# Mutating an antibody Fv against an actinomycete ACT domain-containing protein

Target sequence: MPPPRVMILADASRTATVIEVRAHDRPGLLWRVGQALGSCGLQVRAAQVDTLGAEAVDVFYVVDEEGLPLEDPAALAAVREEVLAALR

Starting Fv: VH: EVQLVQSGAEVKKPGESLKISCKGSGYDLTSYFISWVRQMPGKGLEWMGFIHPKRGKINYAPSFQGQVTISADKSISTAYLQWSSLKASDTAMYYCARSDAKKRHLGFDSWGQGTLVTVSS VL: DIQMTQSPSSLSASVGDRVTITCRASQSVINMLAWYQQKPGKAPKLLIYAASNLQSGVPSRFSGSGSGTDFTLTISSLQPEDFATYYCQQDLSLPLTFGQGTKVEIK

Backbone model:
Amino acid sequence: MPPPRVMILADASRTATVIEVRAHDRPGLLWRVGQALGSCGLQVRAAQVDTLGAEAVDVFYVVDEEGLPLEDPAALAAVREEVLAALR
Amino acid sequence: EVQLVQSGAEVKKPGESLKISCKGSGYDLTSYFISWVRQMPGKGLEWMGFIHPKRGKINYAPSFQGQVTISADKSISTAYLQWSSLKASDTAMYYCARSDAKKRHLGFDSWGQGTLVTVSS
Amino acid sequence: DIQMTQSPSSLSASVGDRVTITCRASQSVINMLAWYQQKPGKAPKLLIYAASNLQSGVPSRFSGSGSGTDFTLTISSLQPEDFATYYCQQDLSLPLTFGQGTKVEIK
């Protein structure tokens, strides 16, 4: 079974950091991702929720506490890892 | 109470420079964006760009990039819109508008009263 | 750029009528859509944010609905003070873009 995948979609938005999550669709998936993003100090502005077969394909538009996208590569890497950890 | 007060109406000739202002009160500098919106006579609303005064981030709509300068002086809670060389086609009403960055949307919840700029020879 | 198209461009209605204005985005804006009211000589006023949330101080006869690309503003019973021009605006991506406006006139 494929592992969960988290990708930062660079240049997808100039108003938010865009994060694509692909994972096995299961109850509470969106809540888990939201909690991970919140622990990183991020707020979800919008989420596009979709499914491809048995896989959830969710796209999150997130901003920091000042309403701006996250641009620091180290901060983005930390977010990616936090979300991946929440998906395990 | 959030208030945005704009500078007064301007009558200018083509080629002249102009800087108009939008002074804010009643809100925290760390929690907002200030946008400029153009409305040409008898026409709709056009977003020109915004500034995040605390972080200094500026974004322009493509059609206004290089045509105007957006800036702010956060020490006096004021945003500016500036032209280096006005054209007759710049004749319009110009609004500043605020988005509350603490909310998850960029809707303009407060607007200035507008500054009418008339450019004619 | 995401284009926003409003329908109709204008309408005539009587006090008490139910008025519906639509807004279509050229691509999905999820729920990131606002509605504004503008009276002649005045700045616009925010009515609805995030497609369906009523802004503080706005009368409950105003409501918004829709998601994705198709959105609706409804005035359940038109009042004399509601004769104005209405604009939709997407705030998902830059540039922020407005619809062309819908003028609501007295019949």

Antibody residues carry the prefix H: (heavy) or L: (light), target residues carry none, and numbering is sequential along each chain. All structures and binding effects here were computed, not measured, and may be mistaken.

The site on the ACT domain-containing protein had three parts. Heavy CDR1 and CDR2 faced an acidic loop running from Asp64 to Glu71. Heavy CDR3 and light CDR1 covered a strand surface formed by Gln43 to Gln48 and Tyr61. Light CDR3 reached the loop from Ala12 to Thr15. The starting Fv was the first working design.

## 1. H:Arg104→Lys

In heavy CDR3, H:Arg104 hydrogen-bonded to Gln43, and both packed against Arg45 and bonded to it through its own backbone. Lysine was computed to be about neutral and was not kept. It lay against Val44 and Arg45 without either bond, suggesting that those bonds were dispensable.

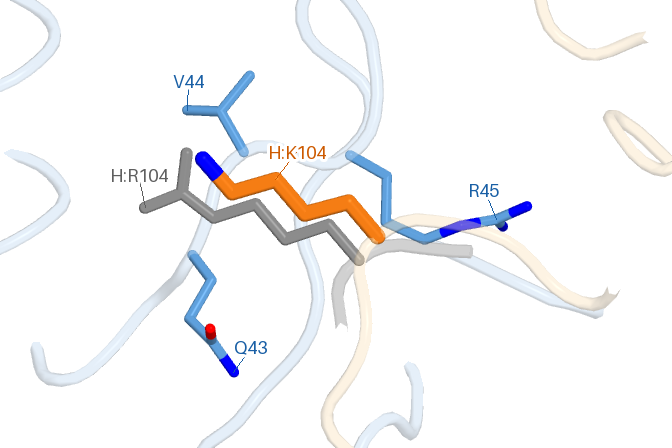
H:Arg104→Lys, with the old side chain gray, the new one orange, and target residues Gln43, Val44 and Arg45 blue. Throughout, dashed lines are the polar contacts of just the one model drawn; the text follows the consensus of the predictions, so the two can differ.

## 2. H:Phe33→Arg

The ring of H:Phe33, in heavy CDR1, rested on Gly67 and Leu68. Arginine was computed to be strongly unfavorable, and the complex could not be modelled reliably. A charged group probably suited this small nonpolar patch poorly.

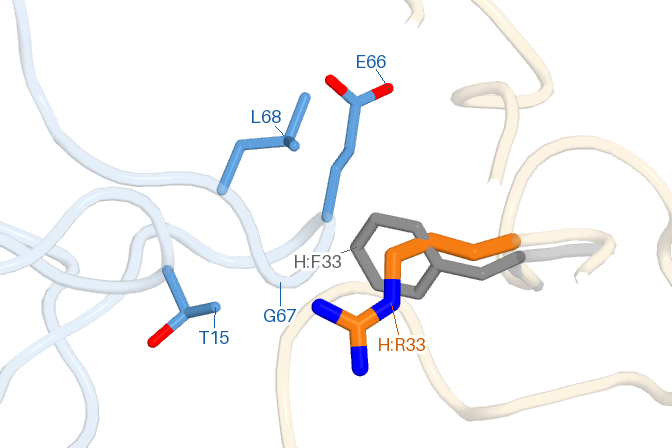
H:Phe33→Arg, overlaid on the earlier pose near Glu66, Gly67 and Leu68.

## 3. H:Arg55→Leu, H:Leu106→Ile and L:Leu94→Val

H:Arg55, in heavy CDR2, formed salt bridges with Asp64 and Glu66 and touched Leu68. In the two CDR3 loops, H:Leu106 contacted Thr15 and Arg45, and L:Leu94 contacted Arg14 and Thr15. Together the mutations were computed to be highly unfavorable. No dependable structure emerged. Losing the salt bridges was a plausible cause, though the two β-branched replacements may also have mattered.

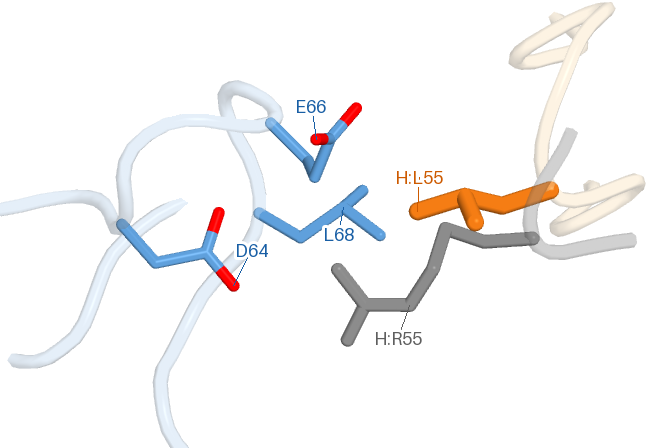
H:Arg55→Leu beside Asp64, Glu66 and Leu68.

## 4. L:Leu92→Met

L:Leu92, in light CDR3, leaned on Tyr61 while its backbone bonded to Thr15. The variant was computed to be unfavorable, so leucine stayed. Methionine preserved both contacts; elsewhere, the L:Leu94 backbone gained a bond to Arg14 and L:Ile30 lost touch with Ala47. These small shifts did not clearly explain the result.

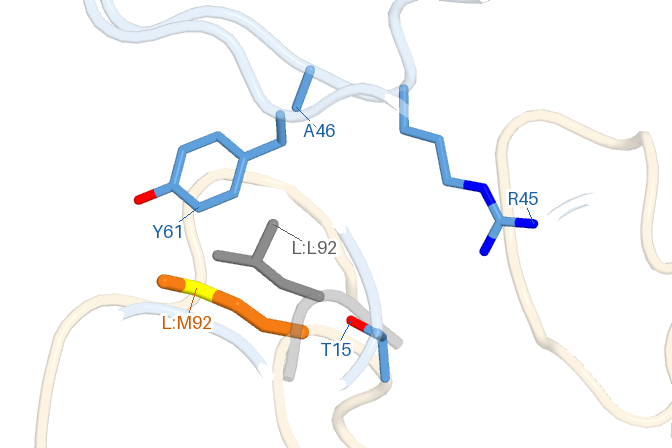
L:Leu92→Met among Thr15, Arg45, Ala46 and Tyr61.

## 5. L:Ser93→Asp

The next residue, L:Ser93, only grazed Thr15. Aspartate was computed to be favorable and entered the working design. It packed against Ser13 and hydrogen-bonded to both Ser13 and the Arg14 backbone. A carboxylate can accept several hydrogen bonds, which likely let it engage a loop that serine had scarcely reached.

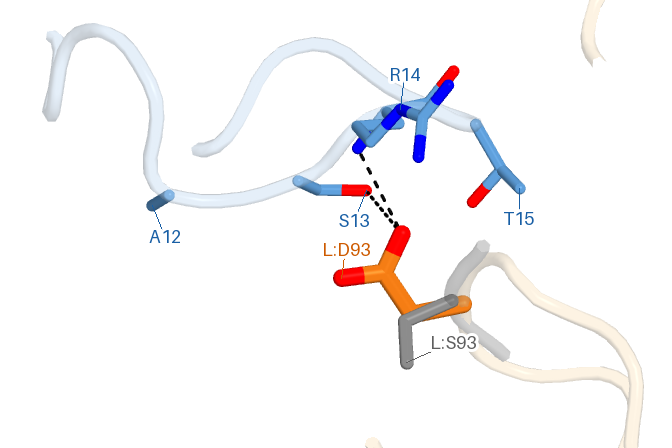
L:Ser93→Asp at the loop from Ala12 to Thr15.

## 6. H:Asn59→Trp, H:Lys103→Trp and H:Arg104→Tyr

H:Asn59, in heavy CDR2, brushed Arg14, and H:Lys103 had no consistent partner. H:Arg104 now bonded to the Val44 backbone and lay against Arg45. This aromatic trio was computed to be very unfavorable and left the binding mode unresolved. The added bulk may have crowded the interface, but no single mutation could be blamed.

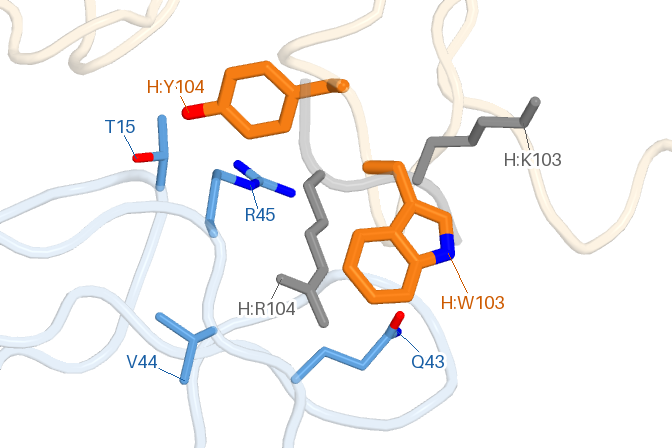
H:Arg104→Tyr and H:Lys103→Trp, superimposed on the earlier pose near Gln43, Val44 and Arg45.

## 7. H:Phe33→Ala, H:Lys103→Met and L:Asp93→Ser

H:Phe33 covered Gly67 and Leu68, H:Lys103 made no lasting contact, and L:Asp93 bonded to Ser13 and Arg14. The combination was computed to be strongly unfavorable, with no reliable placement on the target. The starting Fv had docked with L:Ser93, so the heavy-chain mutations probably added to the cost of that reversion.

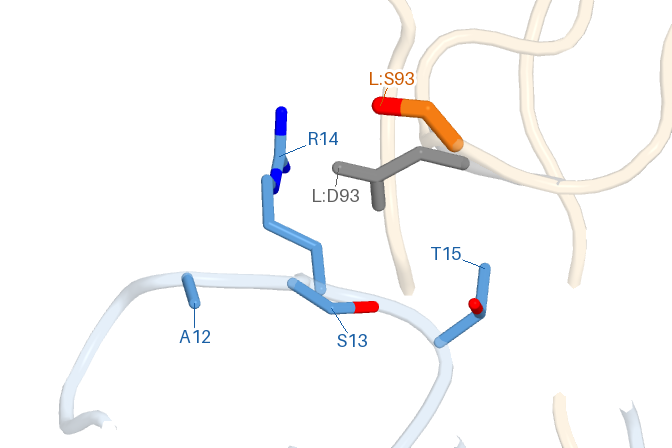
L:Asp93→Ser, overlaid on the earlier pose beside Ser13, Arg14 and Thr15.

## 8. H:Arg104→His

H:Arg104 still engaged the Val44 backbone and Arg45. Histidine made little computed difference and was set aside. It retained the Val44 bond but lost the Arg45 packing, again suggesting a tolerant position.

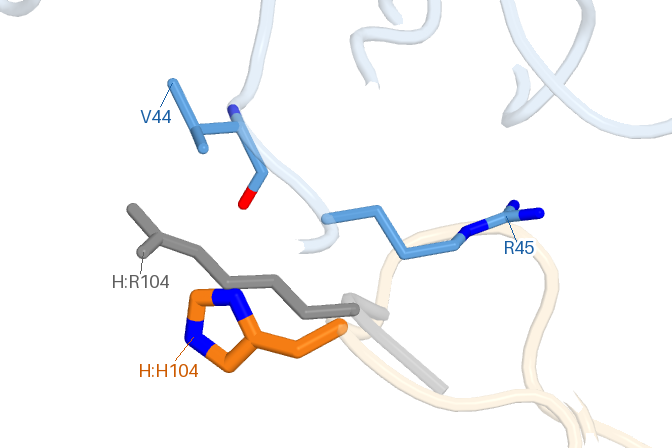
H:Arg104→His next to Val44 and Arg45.

## 9. H:Ala101→Phe, H:Arg104→Lys and L:Met32→Gln

H:Ala101, in heavy CDR3, hardly reached Glu66 and Gly67. H:Arg104 contacted Val44 and Arg45, and L:Met32, in light CDR1, lay on Arg45 and Ala46. The set was computed to be favorable, and all three mutations were carried forward.

H:Phe101 packed against Glu66 and Gly67, H:Lys104 only skimmed its neighbors, and L:Gln32 kept the Ala46 contact. The backbone of framework residue H:Tyr60 gained a bond to Arg14. Glycine leaves backbone exposed for a ring to cover, which may have helped, but the phenylalanine's contribution was not isolated.

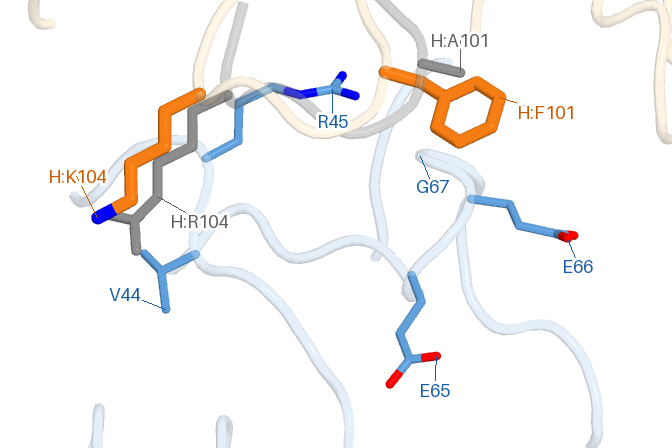
H:Ala101→Phe and H:Arg104→Lys with Val44, Arg45, Glu66 and Gly67.

## 10. H:Phe33→Asp, H:Arg55→Leu and L:Leu94→Arg

H:Phe33 touched Leu68, H:Arg55 paired with Asp64 and Glu66, and L:Leu94 rested on Arg14 and Thr15. Replacing all three was computed to be highly unfavorable and gave no trustworthy complex. Electrostatics offered a likely reason: the variant removed a salt-bridging residue, put an acid near the acidic loop and set a positive charge beside Arg14.

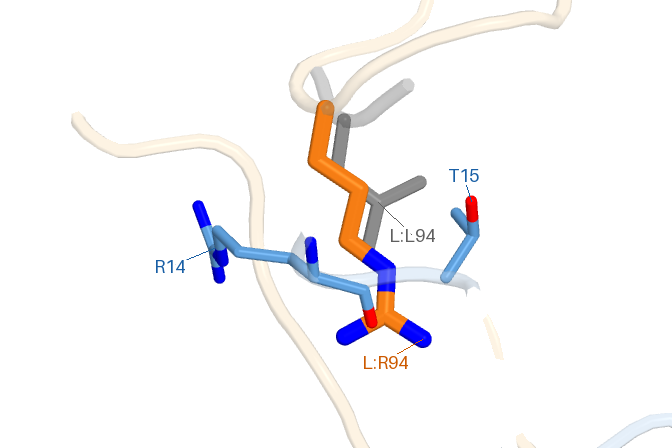
L:Leu94→Arg, superimposed on the earlier pose near Arg14 and Thr15.

## 11. L:Leu94→Ser

L:Leu94 met Arg14 and Thr15 through packing alone. Serine, computed to be favorable, joined the working design. It stayed against Arg14 and added a hydrogen bond to it. H:Asn59 gained a bond to the Arg14 backbone, H:Phe50 reached Thr15 and H:His52 packed against Glu66, while H:Leu106 left Thr15. The smaller, polar side chain may have let the heavy chain settle closer.

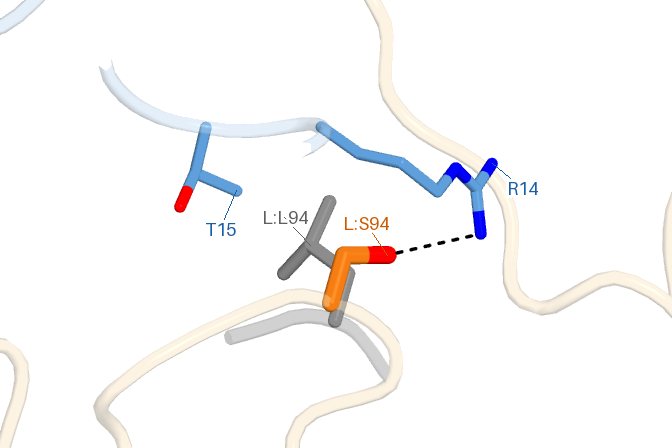
L:Leu94→Ser beside Arg14 and Thr15.

## 12. H:Phe33→Leu

H:Phe33 sat over Gly67 and Leu68. With leucine, computed binding was essentially unchanged, and phenylalanine was retained. Leucine made no persistent contact, and H:Arg55 lost its packing against Glu66. The ring's contacts thus seemed expendable, so arginine's earlier penalty more likely came from its charge or length.

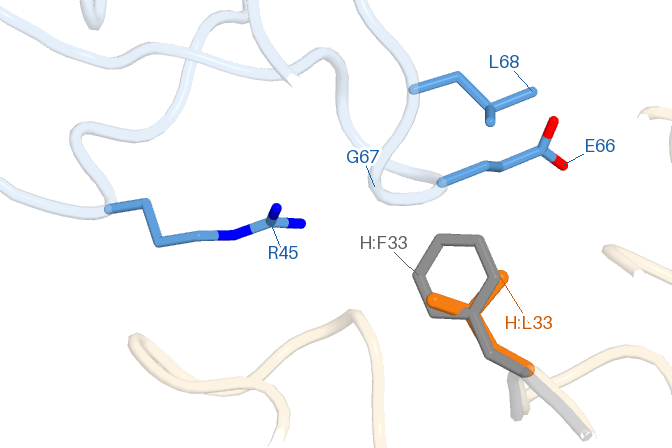
H:Phe33→Leu near Glu66, Gly67 and Leu68.

## 13. H:Phe101→Tyr

H:Phe101 lay across Glu66 and Gly67. Adding a hydroxyl was computed to be roughly neutral, leaving the working design as it was. Tyrosine kept both contacts, although H:Phe33 lost Gly67. The hydroxyl apparently found no useful partner.

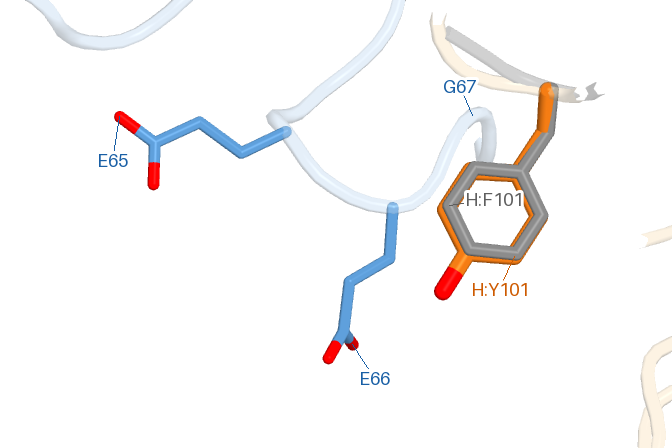
H:Phe101→Tyr alongside Glu65, Glu66 and Gly67.

## 14. H:Phe33→Ser, H:Phe101→Tyr and H:Leu106→Gly

The two phenylalanines together covered Glu66 to Leu68, and H:Leu106 pressed on Arg45. This variant was computed to be strongly unfavorable. H:Ser33 and H:Gly106 made no stable contacts, and H:Tyr101 held only Gly67. H:His52 lost its Glu66 packing and L:Ser94 its Arg14 bond, though H:Lys102 gained a bond to the Glu65 backbone. Since tyrosine alone had been neutral, removing the two hydrophobic side chains was the likelier cause.

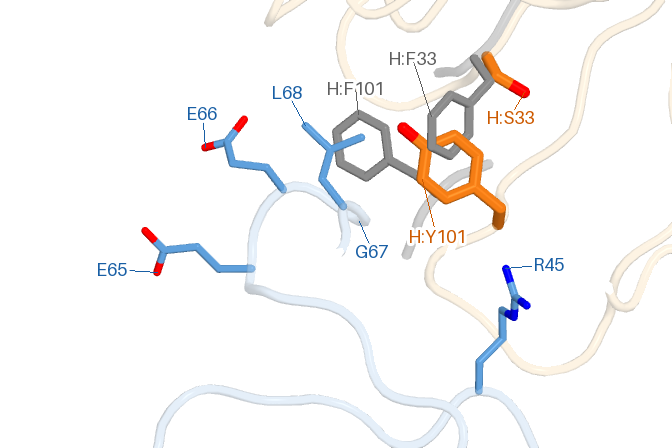
H:Phe101→Tyr and H:Phe33→Ser with Arg45 and Glu65 to Leu68.

## 15. H:Lys102→Ser

H:Lys102, in heavy CDR3, made glancing contact with Gln43 and Glu65. Serine had no appreciable computed effect and was not adopted. It brushed only Gln43, and H:Asn59, H:Tyr60 and L:Ser94 each lost a bond to Arg14. The benefit of L:Ser94 therefore probably went beyond its own hydrogen bond.

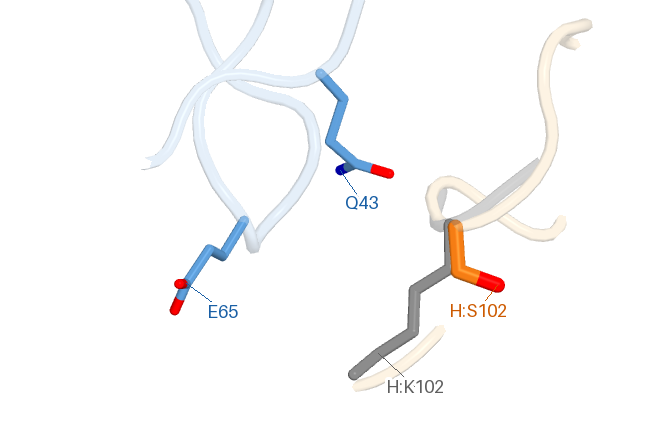
H:Lys102→Ser near Gln43 and Glu65.

## The final design

Variant 11 was the best overall: VH: EVQLVQSGAEVKKPGESLKISCKGSGYDLTSYFISWVRQMPGKGLEWMGFIHPKRGKINYAPSFQGQVTISADKSISTAYLQWSSLKASDTAMYYCARSDFKKKHLGFDSWGQGTLVTVSS VL: DIQMTQSPSSLSASVGDRVTITCRASQSVINQLAWYQQKPGKAPKLLIYAASNLQSGVPSRFSGSGSGTDFTLTISSLQPEDFATYYCQQDLDSPLTFGQGTKVEIK

It carried H:Ala101→Phe, H:Arg104→Lys, L:Met32→Gln, L:Ser93→Asp and L:Leu94→Ser. It was computed to be far more favorable than the starting Fv, with a confidently modelled interface.

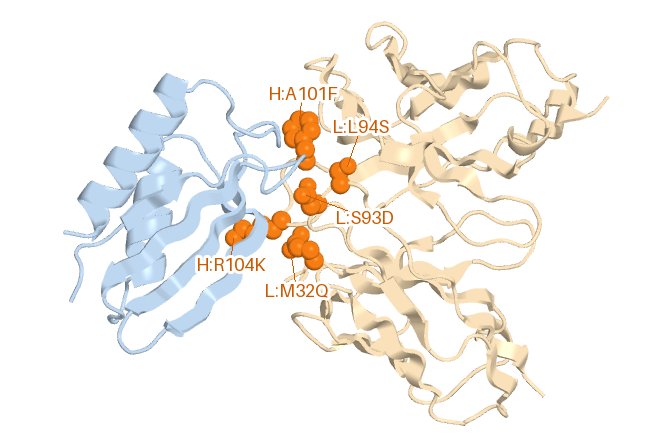
The final complex, with the target pale blue, the antibody pale orange and the mutated side chains as orange spheres.

## What this target wants from a binder

At the Ser13 to Thr15 loop, the predictions favored short, polar side chains: aspartate at L:93 and serine at L:94 each helped as single mutations. At the acidic loop, the best model kept salt bridges from H:Lys54, H:Arg55 and H:Lys57 and a hydrogen bond from H:His52. Beside them, phenylalanine or leucine suited H:33, and phenylalanine or tyrosine suited H:101. The strands were covered by the aliphatic H:Leu106, L:Ile30 and L:Leu92, along with L:Gln32, while H:104 accepted arginine, lysine or histidine.

The predictions argued directly against arginine at H:33 and methionine at L:92. With less certainty, because the mutations came in groups, they also discouraged removing H:Arg55, shrinking H:33 or H:106 to very small residues, placing arginine at L:94, and loading H:59, H:103 and H:104 with large aromatics.